The starting design was a 116-residue nanobody that sat against a largely helical face of CbtA, a cytoskeleton-binding toxin from Escherichia coli.

Target: MKTLPVLPGQAASSRPSPVEIWQILLSRLLDQHYGLTLNDTPFADERVIEQHIEAGISLCDAVNFLVEKYALVRTDQPGFSACTRSQLINSIDILRARRATGLMTRDNYRTVNNITLGKYPEAK

Starting nanobody: QLQLVESGGGLVQAGGSMRLSCAASGSFSSKASGWHRQAPGKQRELVAAILAGFTNYDDSVKGRFTISRDNTKNTVYLQMNSLKVEDTAVYYCARYSYSDPENTYWGQGTQVTVSS

Here is the predicted structure of the unmutated complex.
Amino acid sequence: MKTLPVLPGQAASSRPSPVEIWQILLSRLLDQHYGLTLNDTPFADERVIEQHIEAGISLCDAVNFLVEKYALVRTDQPGFSACTRSQLINSIDILRARRATGLMTRDNYRTVNNITLGKYPEAK
Amino acid sequence: QLQLVESGGGLVQAGGSMRLSCAASGSFSSKASGWHRQAPGKQRELVAAILAGFTNYDDSVKGRFTISRDNTKNTVYLQMNSLKVEDTAVYYCARYSYSDPENTYWGQGTQVTVSS
Repeated sequence: MKTLPVLPGQAASSRPSPVEIWQILLSRLLDQHYGLTLNDTPFADERVIEQHIEAGISLCDAVNFLVEKYALVRTDQPGFSACTRSQLINSIDILRARRATGLMTRDNYRTVNNITLGKYPEAK
Repeated sequence: QLQLVESGGGLVQAGGSMRLSCAASGSFSSKASGWHRQAPGKQRELVAAILAGFTNYDDSVKGRFTISRDNTKNTVYLQMNSLKVEDTAVYYCARYSYSDPENTYWGQGTQVTVSS
């Protein structure tokens, strides 16, 4: 069975799976804010991503748990005192990542929103 | 309303073991769970946290304490082995939202006392 590589920051198929949505957004967030890739984290394993989605965990909480656990430092903050700024990502960072990755299409925006907020993917 | 009730604390000899439990009534809006402790005259500090099987431990307890979660019982556990007098504290369980700290919930606390 062949698998296609997951491309960071690039929109997947016209109807990406919940796992693909997480892969694309995590890759963007980790790279943009911490200079990391998925392979630098346990989220390289798709089963880990599936477990988070099934547990109803928001994308923000998933990233911020890693930030706290590994004492990650943001690399994208401008050049005055970093010690007065939180190292966590926030809802604005999530919104920007959703826009930057091209996932917020008319066909996908509800699914992307629900998955990133940790809501059950099936409701209708 | 989420309510957190700790149990399992008490007195134990140094080198001993103890298991704390934290049962939640109601649904979990925040999915990260943890244990903190506060010794007399000190600030409350993180002991262990868990999210979807990922764990984060304070260095002082790493290898001795294990956090785990039973979703079917809405209960989080802290197994404490090789206890030291320095582990004496009130232990609080918590449920977190990292993006919204106002959605952090605390239990009432359970005393753990380690005697030499």

All structures and binding effects here are model predictions, and experiments might show something different. Numbering runs sequentially along each chain, with no antibody scheme.

In CDR2, Phe54 lay among the target's Pro42, Phe43, Val48, His52 and Phe65. Binder Ala49 and Leu51 also met target Phe65, with Leu51 reaching target Ile57, while binder Ala52 leaned on target His52. The target's Lys69 rested against binder Asn56 and hydrogen-bonded to the neighbouring Thr55 backbone. From CDR3, Tyr98 made a backbone hydrogen bond to the target's Asp61 and covered its Asn64, Phe65 and Glu68, and Ser99 met target Cys60. This design was the first baseline, the running best on which each step's swaps were made.

## Step 1: F54L/S97T

Under F54L/S97T, predicted affinity for the target went down sharply. Binder Phe54 had filled a hydrophobic patch and Ser97 had grazed target Asp61. The variant had no reliable placement, so its contacts could not say which swap mattered.

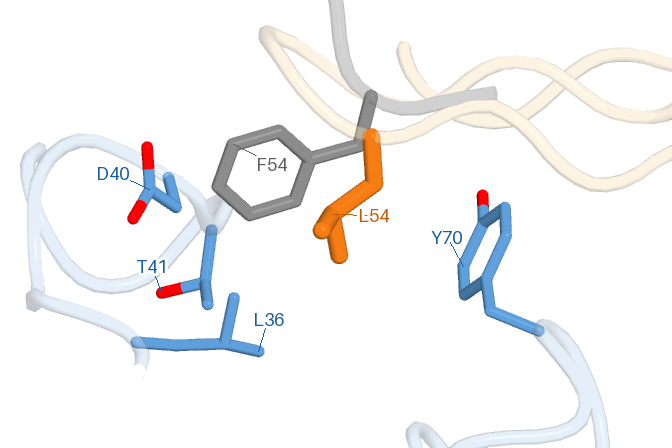
F54L near target Leu36, Asp40, Thr41 and Tyr70, with the old binder overlaid on the new pose; close-ups show old side chains gray, new ones orange and target residues blue. Each close-up shows one of several predicted models, with close polar atoms joined by dashes; a bond that most other predictions lack is treated as absent in the text.

## Step 2: N56W/Y96R

For N56W/Y96R, modelled binding was much lower, with no dependable pose. A bulky indole replacing binder Asn56 may have crowded target Lys69. Arginine might have suited target Asp61, which binder Tyr96 had brushed, but no benefit showed.

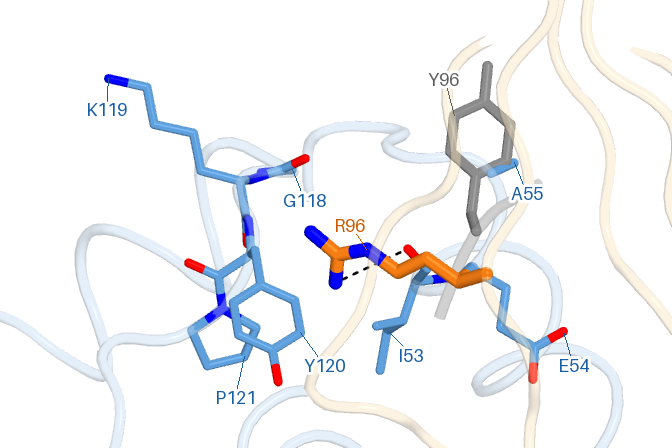
Y96R, with the old binder overlaid on the new pose, near target Ile53, Glu54, Lys119 and Tyr120.

## Step 3: A32I/G53P

Relative to the baseline, A32I/G53P made the nanobody a far poorer predicted binder. Neither original residue had steadily touched the target, and the variant's placement was uncertain. Added bulk in CDR1 or a stiffer CDR2 may have altered the loops.

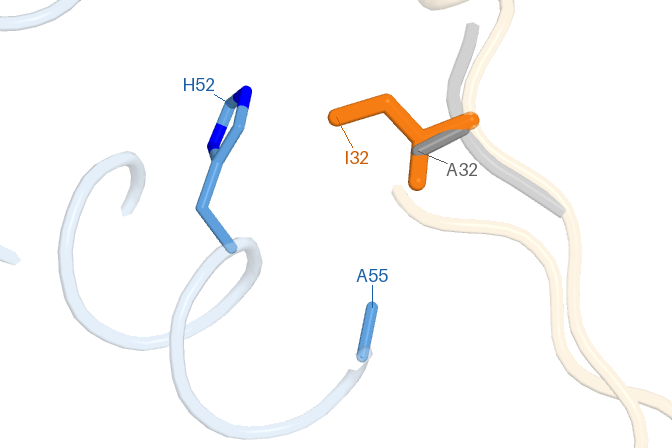
A32I near target His52 and Ala55, with the old binder overlaid on the new pose.

## Step 4: G53P/S97T

Computed engagement of the target by the G53P/S97T variant probably waned. The nanobody sat differently: its Pro53 skimmed target Leu36, and its residue 97 left target Asp61 for faint contact with Pro42 and Val48. The starting design remained the baseline.

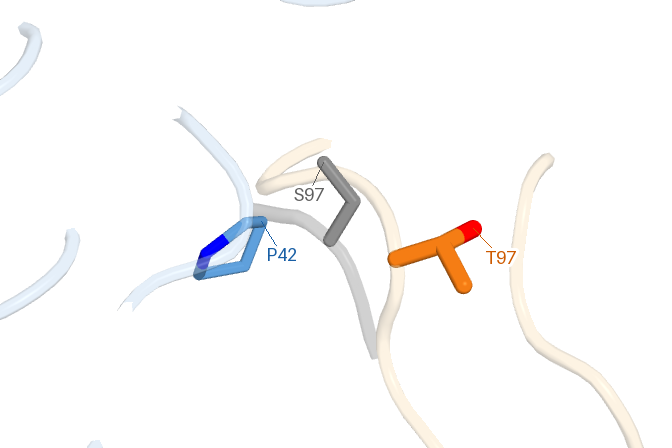
S97T near target Pro42, with the old binder overlaid on the new pose.

## Step 5: G53P/N56D/S97T

Under G53P/N56D/S97T, expected affinity fell steeply. Aspartate in place of binder Asn56 could in principle complement target Lys69, but no trustworthy pose emerged. Suspicion fell on the recurring S97T, which adds a branching methyl near target Asp61, although G53P had recurred too.

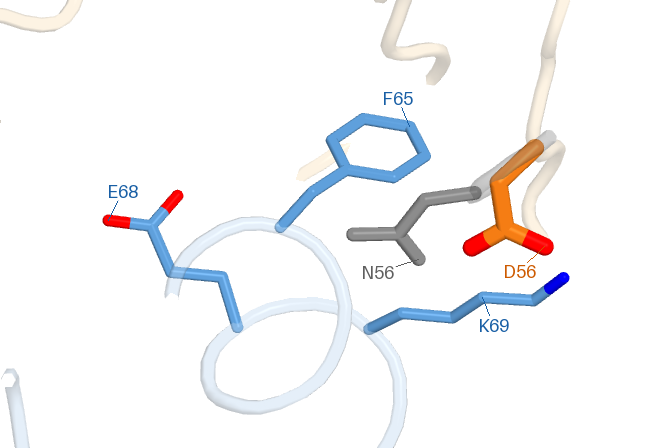
N56D with target Phe65, Glu68 and Lys69.

## Step 6: N56Q/Y96R

For N56Q/Y96R, predicted binding was far lower, and the complex was poorly defined. Glutamine was a gentler replacement than tryptophan beside target Lys69, so the repeated loss hinted that the binder needed Tyr96, though Y96R was never tried alone.

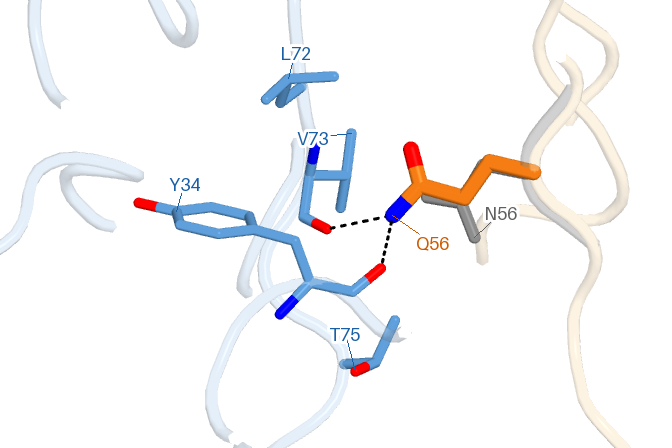
N56Q near target Tyr34, Leu72, Val73 and Thr75, with the old binder overlaid on the new pose.

## Step 7: A52I/F54Y

Against the baseline, A52I/F54Y gave a much poorer binder in the model, without a settled pose. Both original residues had touched target His52. Isoleucine may have crowded that spot, or the tyrosine hydroxyl may have been costly to bury in the hydrophobic patch.

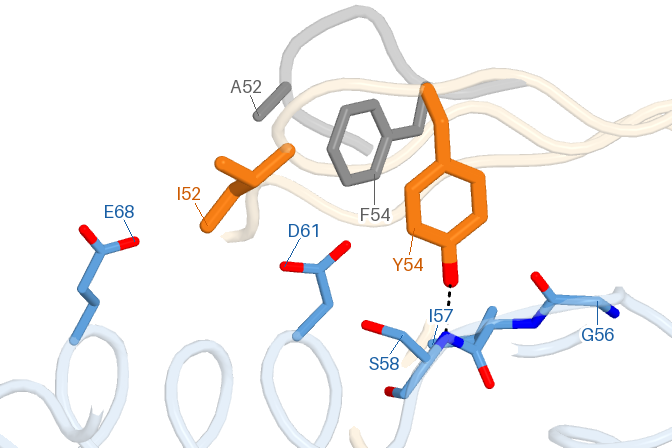
A52I/F54Y near target Gly56, Ile57, Asp61 and Glu68, with the old binder overlaid on the new pose.

## Step 8: G53P/F54L/N56D

Predicted engagement by the G53P/F54L/N56D variant intensified greatly, and it became the baseline. Binder Pro53 now lay against target Gln51, where glycine had made no lasting contact. Binder Leu54 kept the target's Pro42, His52 and Phe65 but gave up Phe43 and Val48. Binder Asp56 stayed against target Lys69, now with a complementary charge. Elsewhere, binder Lys31 gained a salt bridge to target Asp61, while the binder's Ala49 and Ala52 loosened their packing.

Each swap had already appeared in a losing design, so either they worked together or their earlier partners had masked a benefit.

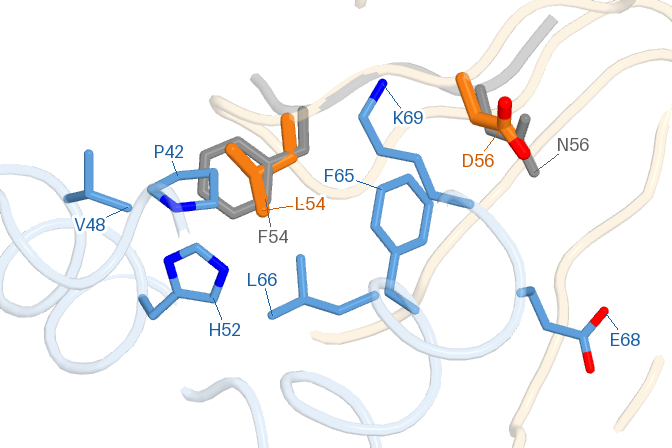
F54L/N56D with target Pro42, His52, Phe65 and Lys69.

## Step 9: S30V/D56V

Under S30V/D56V, computed affinity dropped heavily, and the nanobody could not be placed with confidence. Its Ser30 had only skirted target Ala55 to Ile57 and Asp61. Removing the negative charge beside target Lys69 was a plausible cost, though not an isolated one.

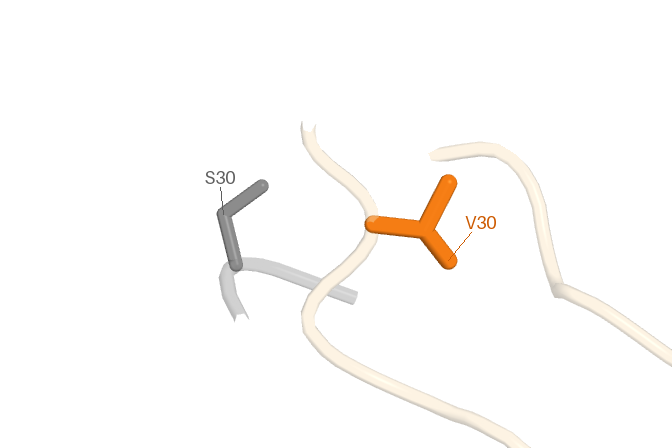
S30V, with the old binder overlaid on the new pose and no target residue near enough to draw.

## Step 10: A49F/L54Y

For A49F/L54Y, modelled binding was much lower, with no convincing pose. Binder Ala49 had lightly touched target Phe65, and Leu54 had sat against it. Two new aromatic rings may have overfilled that space, and tyrosine again brought a hydroxyl to a nonpolar site.

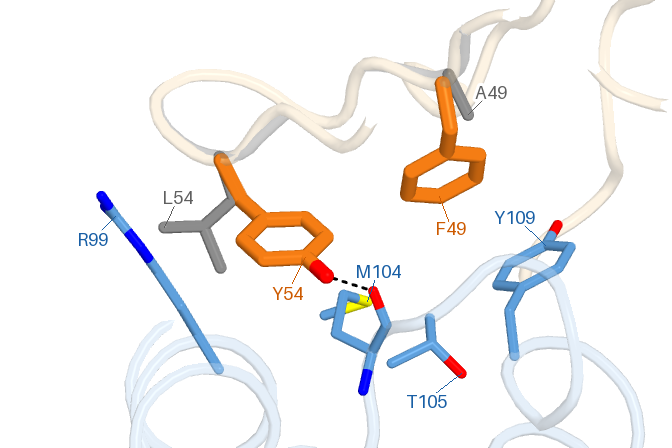
A49F/L54Y near target Arg99, Met104, Thr105 and Tyr109, with the old binder overlaid on the new pose.

## Step 11: K31I/Y98I

Compared with the baseline, K31I/Y98I made a far weaker predicted binder whose position was unresolved. The swaps removed both the charge that paired with target Asp61 and the ring that covered target Asn64, Phe65 and Glu68. Isoleucine probably could not reproduce that broad, flat contact.

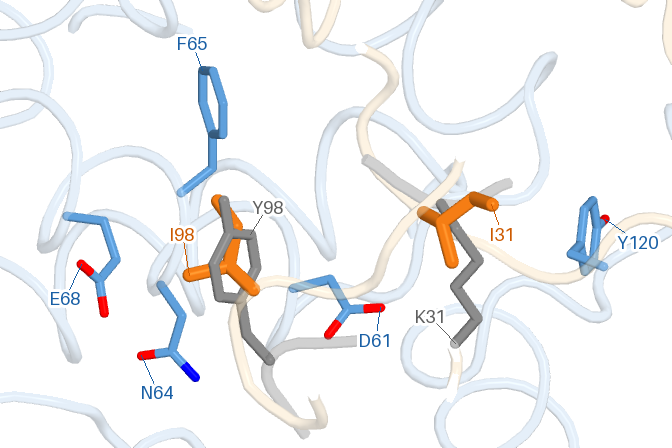
K31I/Y98I with target Asp61, Asn64, Phe65 and Glu68.

## Step 12: K31Y/S97T/D100N

Modelled engagement by the K31Y/S97T/D100N variant waned severely, leaving no reliable pose. Binder Asp100 had made no steady contact, whereas the other swaps both changed residues at target Asp61, one removing its salt-bridge partner. Disturbance there was a possible cause.

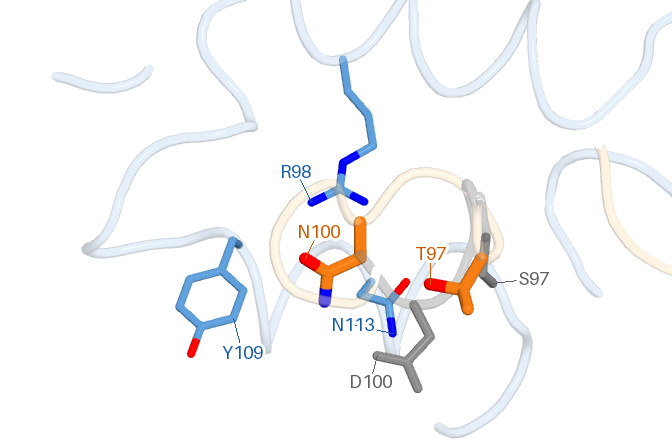
S97T/D100N near target Arg98, Tyr109 and Asn113, with the old binder overlaid on the new pose.

## Step 13: S29V/S30W/P53I

Under S29V/S30W/P53I, predicted affinity held roughly steady, and the baseline was kept. Binder Val29 and Trp30 only grazed target Ala55, and Ile53 met target Gln51 as proline had. Binder Lys31 traded its salt bridge for a hydrogen bond to the target's Gly56 backbone and contact with Ile57. Binder Leu51 gained a backbone hydrogen bond to target His52, while Ser99 lost its packing on target Cys60 and a hydrogen bond to Asp61. Gains and losses apparently cancelled.

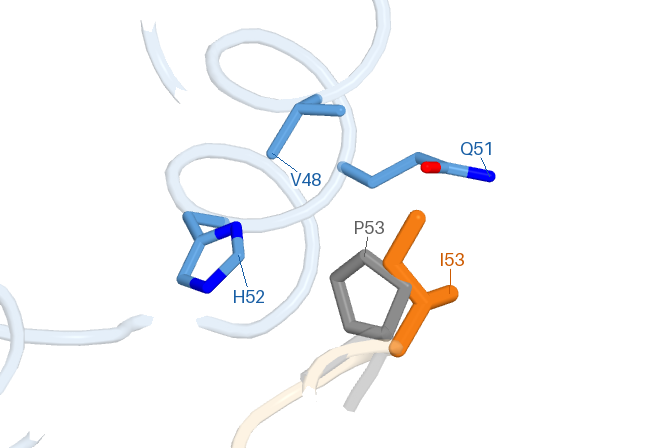
P53I with target Val48, Gln51 and His52.

## Step 14: K31Y/L54M

For K31Y/L54M, computed binding was slightly higher, and both swaps were carried forward. The binder's longer, flexible Met54 kept leucine's partners and added target Phe43 and Leu66. Binder Ala49 closed onto target Phe65, and Leu51 onto target His52. Binder Tyr31 merely brushed target Asp61, so the extra packing may have offset the lost salt bridge.

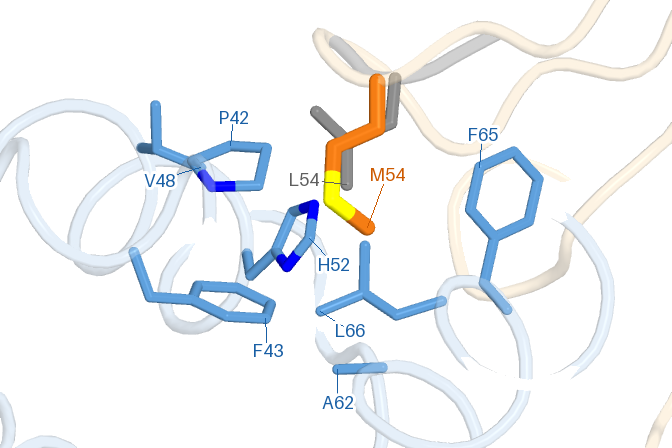
L54M with target Pro42, Phe43, His52, Phe65 and Leu66.

## Step 15: S33T/S97T/D100N

Relative to the new baseline, S33T/S97T/D100N made a much poorer predicted binder with no clear placement. Of the original residues, only Ser97 had even a slight contact, with target Asp61. The contacts did not explain the loss, but S97T was again present.

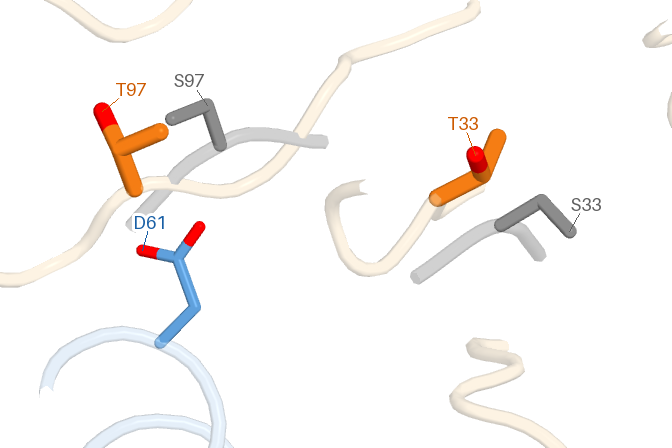
S33T/S97T with target Asp61.

## Step 16: M54E/S97T

Expected engagement by the M54E/S97T variant fell away sharply, and its pose was uncertain. Burying a carboxylate where binder Met54 had met target Phe43, Phe65 and Leu66 would probably be costly, although S97T could also have been responsible.

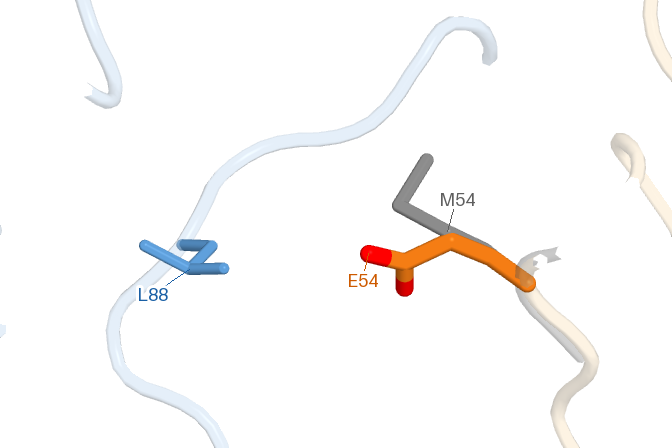
M54E near target Leu88, with the old binder overlaid on the new pose.

## Step 17: A52G/M54L

Under A52G/M54L, predicted affinity went up, and the variant became the baseline. Binder residue 52 lost its backbone hydrogen bond to target His52 and just skimmed Ile57, while Leu54 gave up target Phe43 and Leu66. The binder's Ala32 and Ala49 also eased off target Phe65. In exchange, binder Leu51 shifted its packing from target His52 to Asp61, Pro53 reached target His52, and Ser97 hydrogen-bonded to target Asp61. Glycine's flexibility may have let the loop reseat, though neither swap was isolated.

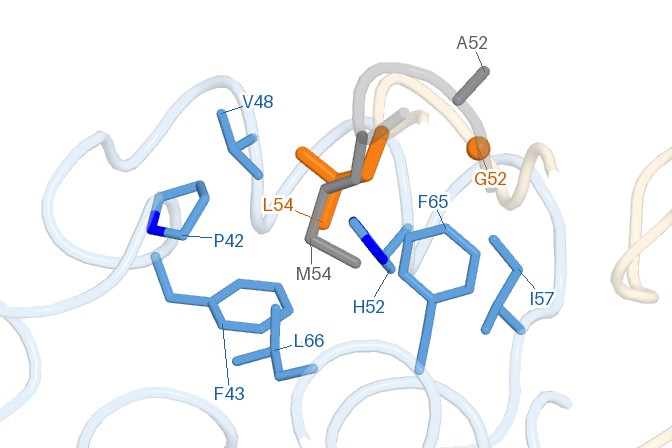
A52G/M54L with target Pro42, His52, Ile57 and Phe65.

## What CbtA wants from a binder

The best design came from step 17 and carried K31Y/A52G/G53P/F54L/N56D. It had a confidently modelled interface and far better predicted binding than the start.

Final nanobody: QLQLVESGGGLVQAGGSMRLSCAASGSFSSYASGWHRQAPGKQRELVAAILGPLTDYDDSVKGRFTISRDNTKNTVYLQMNSLKVEDTAVYYCARYSYSDPENTYWGQGTQVTVSS

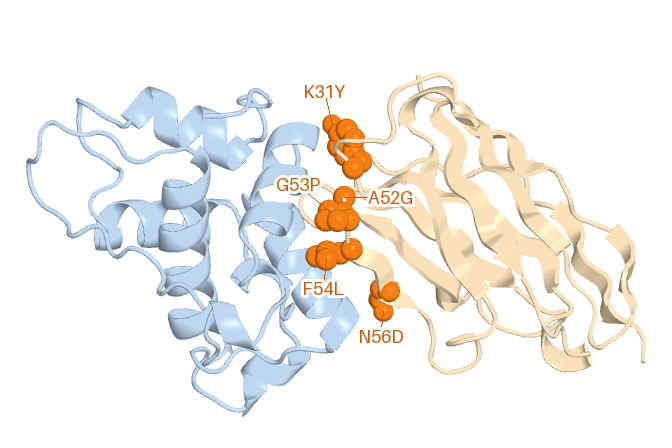
The whole final complex, with the target pale blue, the binder pale orange and side chains that differ from the start as orange spheres.

The predictions favored a nonpolar CDR2 core: Leu51 against target Ile57 and Phe65, a small residue at 52, proline or perhaps isoleucine at 53 against target Gln51, and leucine or methionine at 54 among target Pro42, His52 and Phe65. Around it, they favored the binder's Thr55 backbone and acidic Asp56 at target Lys69, and its Ser97, Tyr98 and Ser99 hydrogen-bonding to target Asp61, with the tyrosine also covering target Phe65. Binder positions 29 to 31 were more forgiving, and the salt bridge from 31 was dispensable.

They disfavored designs with tyrosine or glutamate at binder position 54, bulk at 49 or 52, tryptophan, glutamine or valine at 56, or replacements for Tyr96 or Tyr98. Because swaps always came in groups, each warning remains an inference. The most often repeated was against threonine at 97, so the predictions favored keeping a small serine there, beside target Asp61.